# Reading a Nanobody's Interface with a Bacillus Lipoprotein, One Mutation at a Time

The surface at stake is a mixed one. Strands offer greasy and aromatic side chains, and the loops around them offer glutamines, histidines and lysines. The target is a lipoprotein from Bacillus, and the sequence shown may be only one domain of it. The binder is a nanobody, which covers this surface with its three CDR loops and part of its framework.

Target sequence: MTRTIWTCLFMLLLATSLCACQSVQQFESKRPSAEEVLALDEQADLFQWGKTVYEANVDWTHQLTVTKDQQLGVIQKTAAKHFHHGTATHLKKGTAIYSVKERNDLLIAELNGQIIIYAAHAEG

Starting binder sequence: QVKLEESGGGLVQAGGSLRLSCAASGSTYDIVVMGWFRQAPGKEREFVADINLETGSTYYADSVKGRFTIYRDNYKNTVYLQMNSLKPEDTAVYYCNALSEYFGNLYWGQGTQVTVSS

Co-folded model of the target and the binder:
Amino acid sequence: MTRTIWTCLFMLLLATSLCACQSVQQFESKRPSAEEVLALDEQADLFQWGKTVYEANVDWTHQLTVTKDQQLGVIQKTAAKHFHHGTATHLKKGTAIYSVKERNDLLIAELNGQIIIYAAHAEG
Amino acid sequence: QVKLEESGGGLVQAGGSLRLSCAASGSTYDIVVMGWFRQAPGKEREFVADINLETGSTYYADSVKGRFTIYRDNYKNTVYLQMNSLKPEDTAVYYCNALSEYFGNLYWGQGTQVTVSS
Repeated sequence: MTRTIWTCLFMLLLATSLCACQSVQQFESKRPSAEEVLALDEQADLFQWGKTVYEANVDWTHQLTVTKDQQLGVIQKTAAKHFHHGTATHLKKGTAIYSVKERNDLLIAELNGQIIIYAAHAEG
Repeated sequence: QVKLEESGGGLVQAGGSLRLSCAASGSTYDIVVMGWFRQAPGKEREFVADINLETGSTYYADSVKGRFTIYRDNYKNTVYLQMNSLKPEDTAVYYCNALSEYFGNLYWGQGTQVTVSS
């Protein structure tokens, strides 16, 4: 009786620890919406491509050498809310978006001959 | 894997019409955008049009607005590009493209030639 009660209490404590870890793990593995990112940083330079949010000026990208690959489309709308595929906070309508040869978690915007690197907010 | 098969290209007189088709097969459940690009000889591949498969929203390059229409069939595995009022400058290889909801999963067709004669 006492061993069985102790085992049940131990399993319950493990379950609560796993739930807490699952909550953190679920948040980390979540594909955040543009609105969720902007709630944390209202000045974020981002766009949604497909269902994935891409953000500029991410620190780990500053040392990368990237090679523009193929055009994937263009920015379709500049807006602060109501994000769909091709909606951007800062990039203007018509800005070309390119894939990157070296990595699948980066996109390039090309504007006036300048390249801006955008990094995905999702684990692929 | 996703496979894209284009058809409907050919030779047409200026002012004429063509309809391109792109059939998607394989693991298509994750495809969220389909579209068309074109590449003329000696030029970079350029965006033509796309359609969001979830919302039905379409977007067109300025050079084709009012002349081209992208749409999909009721089963959402085929997209079409209706090209009207064709001009010689529309001559290119036209590529179908599909974007997965997962980043890095981008698919291309092999292309279909459209030639618009004067």

Residues are numbered sequentially along each chain, not by an antibody scheme. Every structure and every effect described here is computed by a structure prediction model, and none has been confirmed by experiment.

In the starting model, binder CDR1 places V32 on target K51 and V33 on target H85. In CDR2, D50 hydrogen-bonds to target Q76 and H85, E54 forms a salt bridge with K51, and Y59 lies against V74, Q76 and K93. In CDR3, L99 rests on W49, E101 pairs with K51, F103 reaches N104 and D105, and L106 covers L72. Framework residues F37 and F47 sit over the strand around G73.

Each design below mutates the parent sequence, meaning the best design so far. At first, that is the starting binder.

## The CDR3 loop and the CDR2 edge

The first design carries N97->F + G104->D, both in CDR3. In the parent sequence, N97 only grazes target L72, and G104 only grazes N104. Checked in silico, N97->F + G104->D looks like a large binder downgrade, so the parent sequence stays. The model no longer settles on a dependable placement, so there are no new contacts to interpret. Adding bulk at one position and charge at the other may disturb the loop, but the two effects can't be separated.

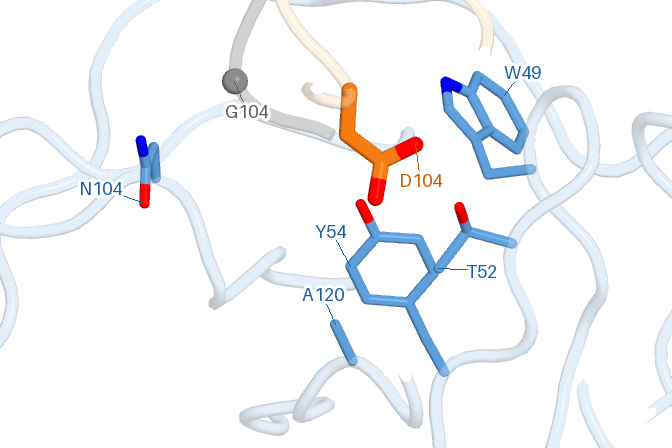
G104->D, laid onto the earlier design's pose, with the old side chain in gray, the new one in orange and target residues W49, T52, Y54, N104 and A120 in blue. Throughout, dashed lines are the polar contacts of just the one model drawn; the text goes by what most predictions agree on, which may be fewer bonds.

Next comes Y59->I in CDR2. Y59 packs against target V74, Q76 and K93. The mutation appears to impair predicted binding to the target severely, and the parent sequence is kept. Oddly, I59 touches the same three residues. The losses are elsewhere: V32 leaves K51, and F37 and F47 both leave G73. Isoleucine is greasy but not aromatic, so the missing ring may matter, though the contacts at position 59 don't show how.

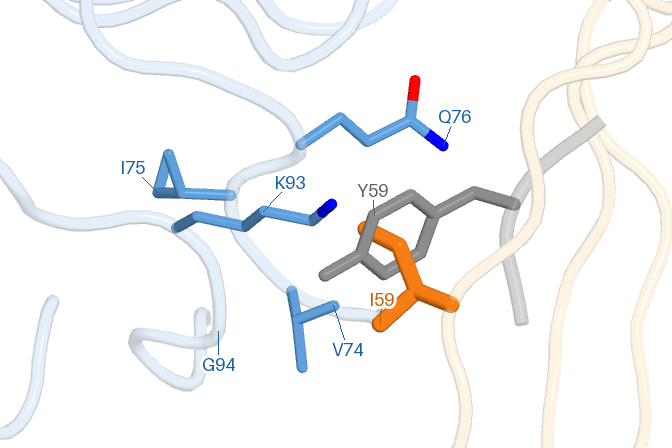
Y59->I beside target residues V74, I75, Q76, K93 and G94.

D50->Y replaces the CDR2 aspartate that hydrogen-bonds to target Q76 and H85. With D50->Y applied, binding to the target is presumably much reduced, and the parent sequence is unchanged. No reliable pose emerges. A likely reason is that tyrosine removes a negative charge and puts a much larger side chain in its place.

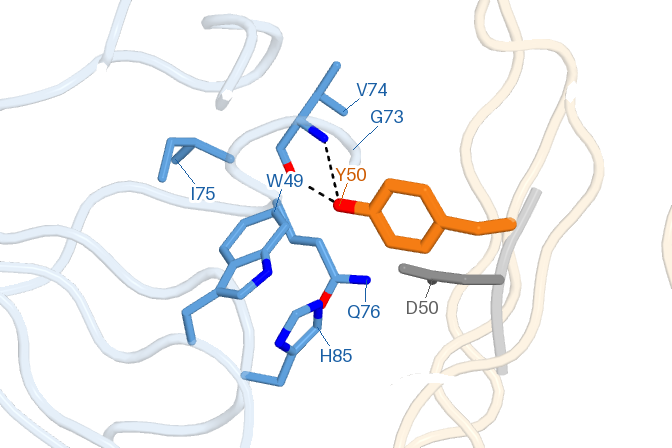
D50->Y near target residues W49, G73, V74, I75, Q76 and H85.

L99->P changes the CDR3 leucine that packs on target W49. It is worth a look, because it is predicted to impair binding to the target strongly; the parent sequence stands. Again the model finds no placement it trusts. Proline is nonpolar too, so greasiness alone is not the issue. Its rigid backbone may not suit this point in the loop.

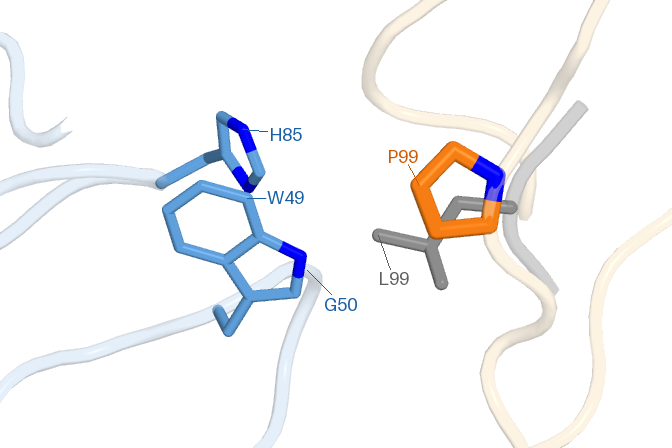
L99->P facing target residues W49, G50 and H85.

## CDR1 and its partners across the interface

V33->L + F103->V pairs a CDR1 mutation with one in CDR3. V33 packs on target H85, while F103 packs on N104, D105, A120 and A122. In the model, V33->L + F103->V weakens binding by a wide margin, and the parent sequence remains. The pose is too uncertain to read. One side chain grows and the other shrinks and loses its ring, so either change could be at fault.

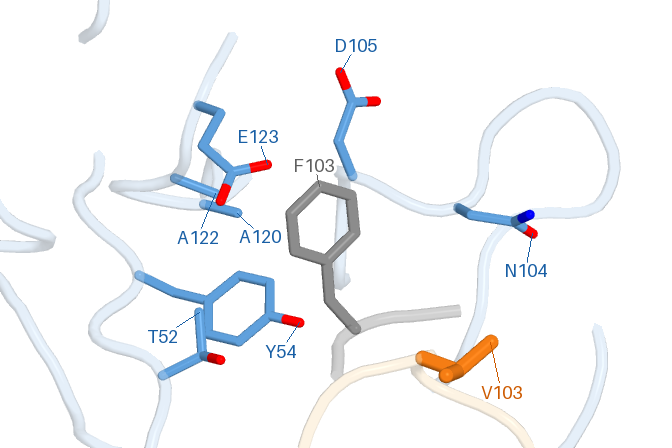
F103->V among target residues T52, Y54, N104, D105, A120, A122 and E123.

V32->I + Y59->R also spans two loops. V32 packs on target K51, and Y59 on V74, Q76 and K93. Checked in silico, V32->I + Y59->R looks like a severe binder downgrade, and the parent sequence is retained. No trustworthy contacts remain. Arginine would bring positive charge close to the target's K93, a plausible source of repulsion, but V32->I may contribute as well.

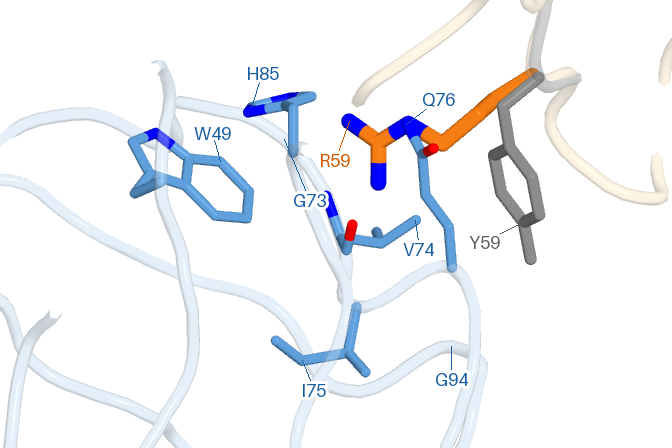
Y59->R, laid onto the earlier design's pose, near target residues W49, G73, V74, I75, Q76, H85 and G94.

V33->D + L106->D introduces two acidic residues. V33 packs on target H85, and L106 in CDR3 packs on L72. The pair appears to impair predicted binding to the target heavily, leaving the parent sequence in place. The model offers no firm pose. A charged aspartate is a poor match for greasy L72, which may be part of the trouble, though the design doesn't isolate L106->D.

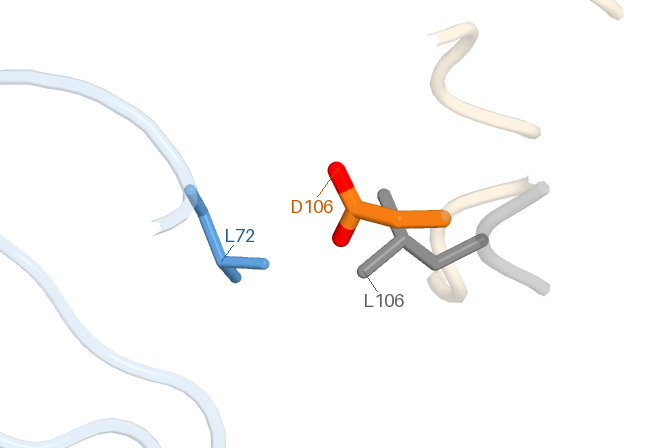
L106->D, laid onto the earlier design's pose, opposite target residue L72.

Y59->G takes the CDR2 tyrosine, with its contacts to target V74, Q76 and K93, down to no side chain at all. With Y59->G applied, binding to the target is presumably reduced, plainly though not as drastically as in the designs above. The parent sequence stays. G59 only brushes V74, and the whole pose shifts: F47 gains Q71 and T55 gains H84, while F37 loses G73, D50 loses its hydrogen bond to H85, and E54 loses its salt bridge with K51. The missing aromatic side chain is a reasonable suspect.

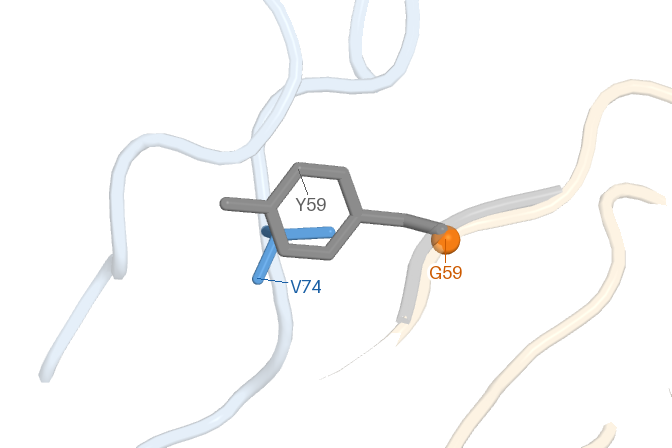
Y59->G beside target residue V74, with the old binder laid onto the new pose.

V33->S + G104->P joins CDR1 and CDR3 once more. V33 packs on target H85, and G104 only skims N104. The pair is worth a look, because it is predicted to improve binding to the target, and it becomes the new parent sequence. The pose shifts. S33 has only slight contact with H85, and P104 lightly meets W49, Y54, L72 and N104. V32 moves from K51 to H85, and N52 now packs on Q76 while its side chain hydrogen-bonds to the backbone of H85. F37 gives up L72 and G73. The new polar contacts may help, but which mutation brings them about is unknown.

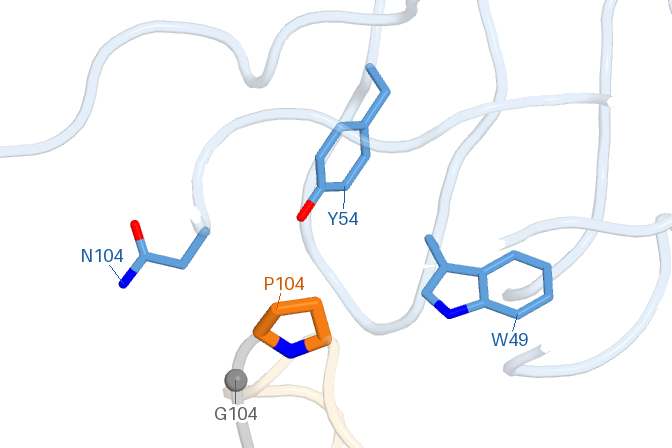
G104->P near target residues W49, Y54 and N104, with the old binder laid onto the new pose.

## Around W49, Q76 and H85

L99->I is a subtle change in CDR3. In the current parent sequence, L99 packs on both target W49 and H85. The model predicts that L99->I improves binding, and the mutation is carried forward. I99 keeps both contacts, and S33 gains a hydrogen bond to Q76. Isoleucine is as greasy as leucine but differently shaped, so a better fit is possible, though the local contacts don't demonstrate one.

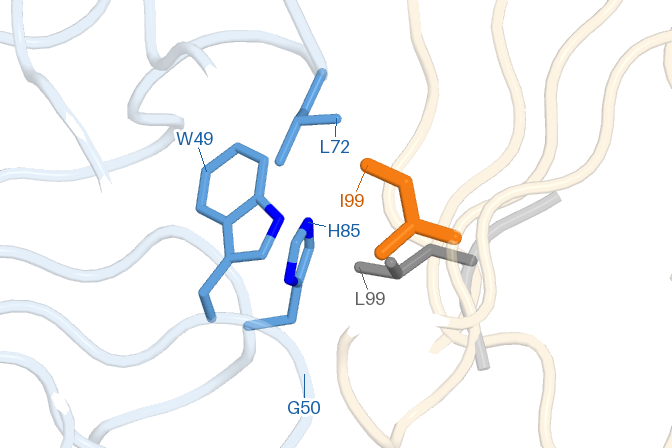
L99->I with target residues W49, G50, L72 and H85.

N52->S shortens a CDR2 side chain that packs on and hydrogen-bonds to target Q76, and also hydrogen-bonds to the backbone of H85. Checked in silico, N52->S looks like a wash, so the parent sequence keeps N52. S52 barely reaches Q76. The contacts don't explain why so little changes; perhaps a small polar residue is simply tolerated here.

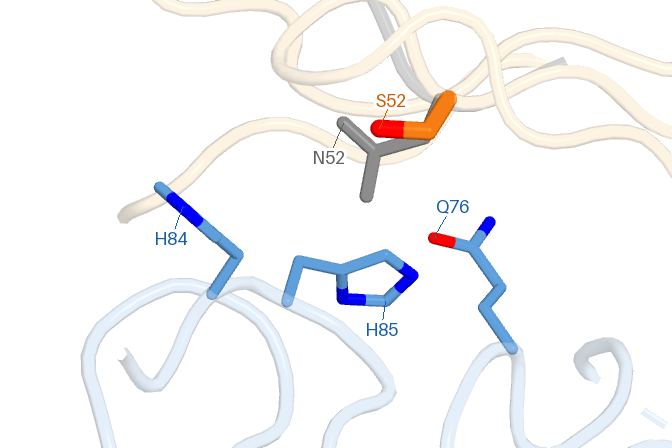
N52->S near target residues Q76, H84 and H85.

D50->N is nearly a pure charge test: the side chain keeps its size but loses its negative charge. In the parent sequence, D50 hydrogen-bonds to target Q76. D50->N appears to impair predicted binding to the target severely, and the parent sequence is unchanged. N50 still hydrogen-bonds to Q76, but S33 loses its bond to that residue, and N52 loses both its bond to it and its packing. The negative charge itself seems to matter.

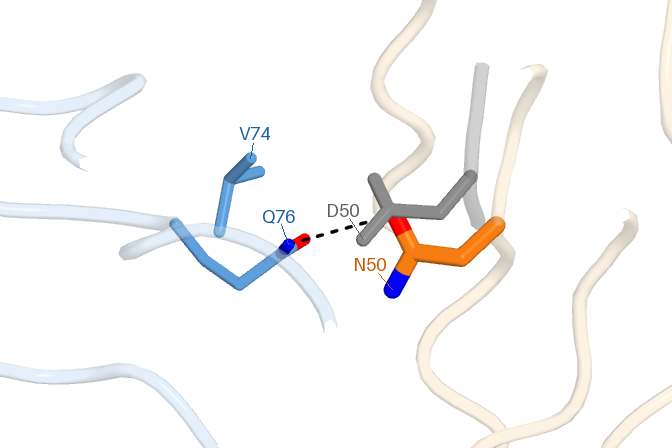
D50->N beside target residues V74 and Q76.

## K51, the center of CDR2 and L72

E54->N + E101->A removes two acidic residues. E54 in CDR2 only grazes target H84 and H85 in this parent sequence, while E101 in CDR3 packs on K51, forms a salt bridge with it and shares a backbone-to-backbone hydrogen bond. With E54->N + E101->A applied, binding to the target is presumably much reduced, and the parent sequence holds. N54 has no lasting contact. A101 keeps the packing and the backbone bond but not the salt bridge, and Y102 now packs on K51. Losing negative charge opposite a lysine is the likely cost, though the mutations were not tried separately.

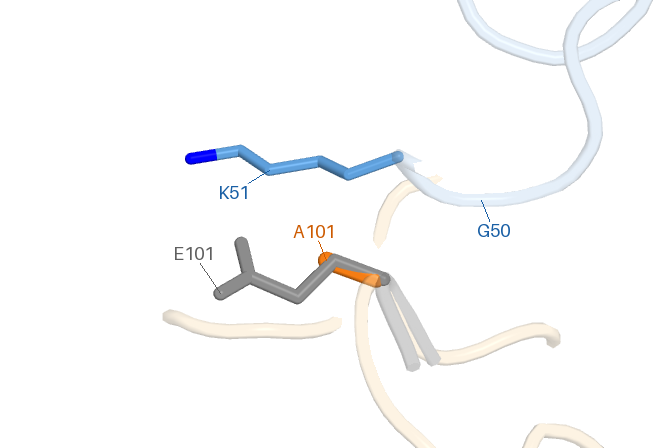
E101->A facing target residues G50 and K51.

N52->L returns to the asparagine that hydrogen-bonds to target Q76 and to the backbone of H85. It is worth a look, because it is predicted to impair binding to the target strongly; the parent sequence stays. L52 packs on Q76 and H85 but makes no hydrogen bonds. S33 also loses its bond to Q76, T55 leaves H84, and I99 leaves W49. Serine gave up N52's bonds at little predicted cost, so leucine's greasy bulk in a polar spot is the likelier problem.

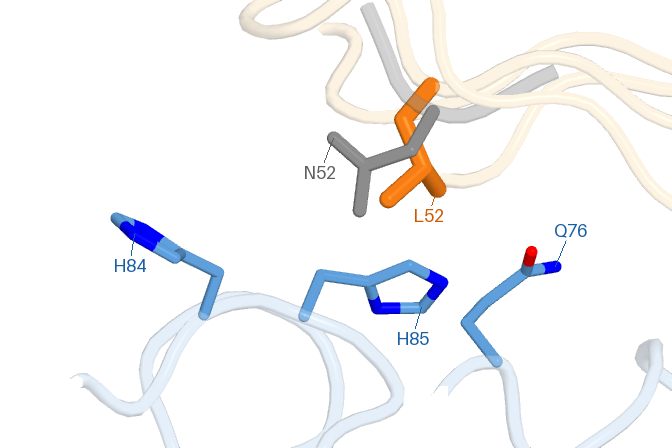
N52->L near target residues Q76, H84 and H85.

L106->P changes the CDR3 leucine that packs on target L72. By the model's estimate, L106->P improves binding, and it joins the parent sequence. P106 still packs on L72, and the backbone of P104 gains a hydrogen bond to W49. Proline stays nonpolar, which suits L72, and its rigidity may help hold the loop.

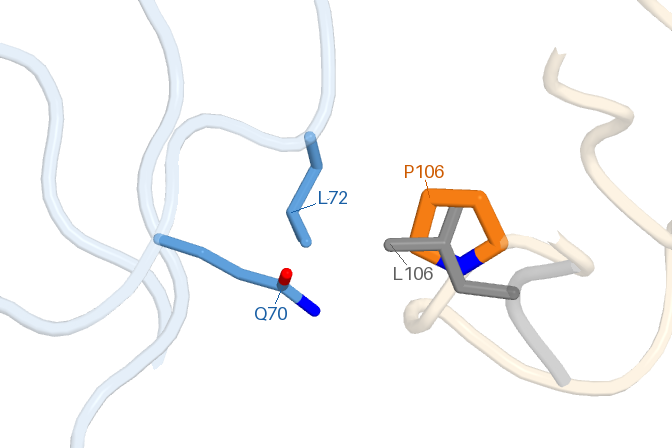
L106->P over target residues Q70 and L72.

The best design overall is therefore the one carrying V33->S, G104->P, L99->I and L106->P. It is predicted to bind far better than the starting binder, with a confidently modelled interface.

Final binder sequence: QVKLEESGGGLVQAGGSLRLSCAASGSTYDIVSMGWFRQAPGKEREFVADINLETGSTYYADSVKGRFTIYRDNYKNTVYLQMNSLKPEDTAVYYCNAISEYFPNPYWGQGTQVTVSS

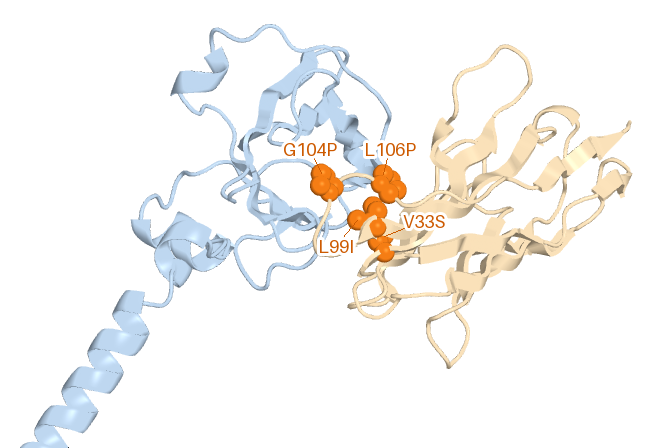
The whole final complex, with the target in pale blue, the binder in pale orange and the side chains that differ from the start as orange spheres.

## What this target wants from a binder

The predictions favor a negatively charged residue at binder position 50, facing target Q76: both tyrosine and asparagine cost a great deal there. They also favor an aromatic tyrosine at 59, beside V74 and K93. Isoleucine and glycine each do worse alone, and arginine fails in a pair.

Against W49 and H85, position 99 wants a branched greasy side chain, with isoleucine ahead of leucine and proline to be avoided. Over L72, position 106 wants a nonpolar residue, and proline is preferred to leucine. Aspartate there looks unwise, though it was tested only alongside V33->D.

Position 52, near Q76 and H85, accepts asparagine or serine but not leucine. Facing K51, a glutamate at 101 looks worth keeping, although its removal was tested only together with E54->N.

Other lessons are looser. Serine at 33 and proline at 104 help as a pair, with credit unassigned. Keeping V32 and F103 is the cautious choice, since their replacements appeared only in losing pairs.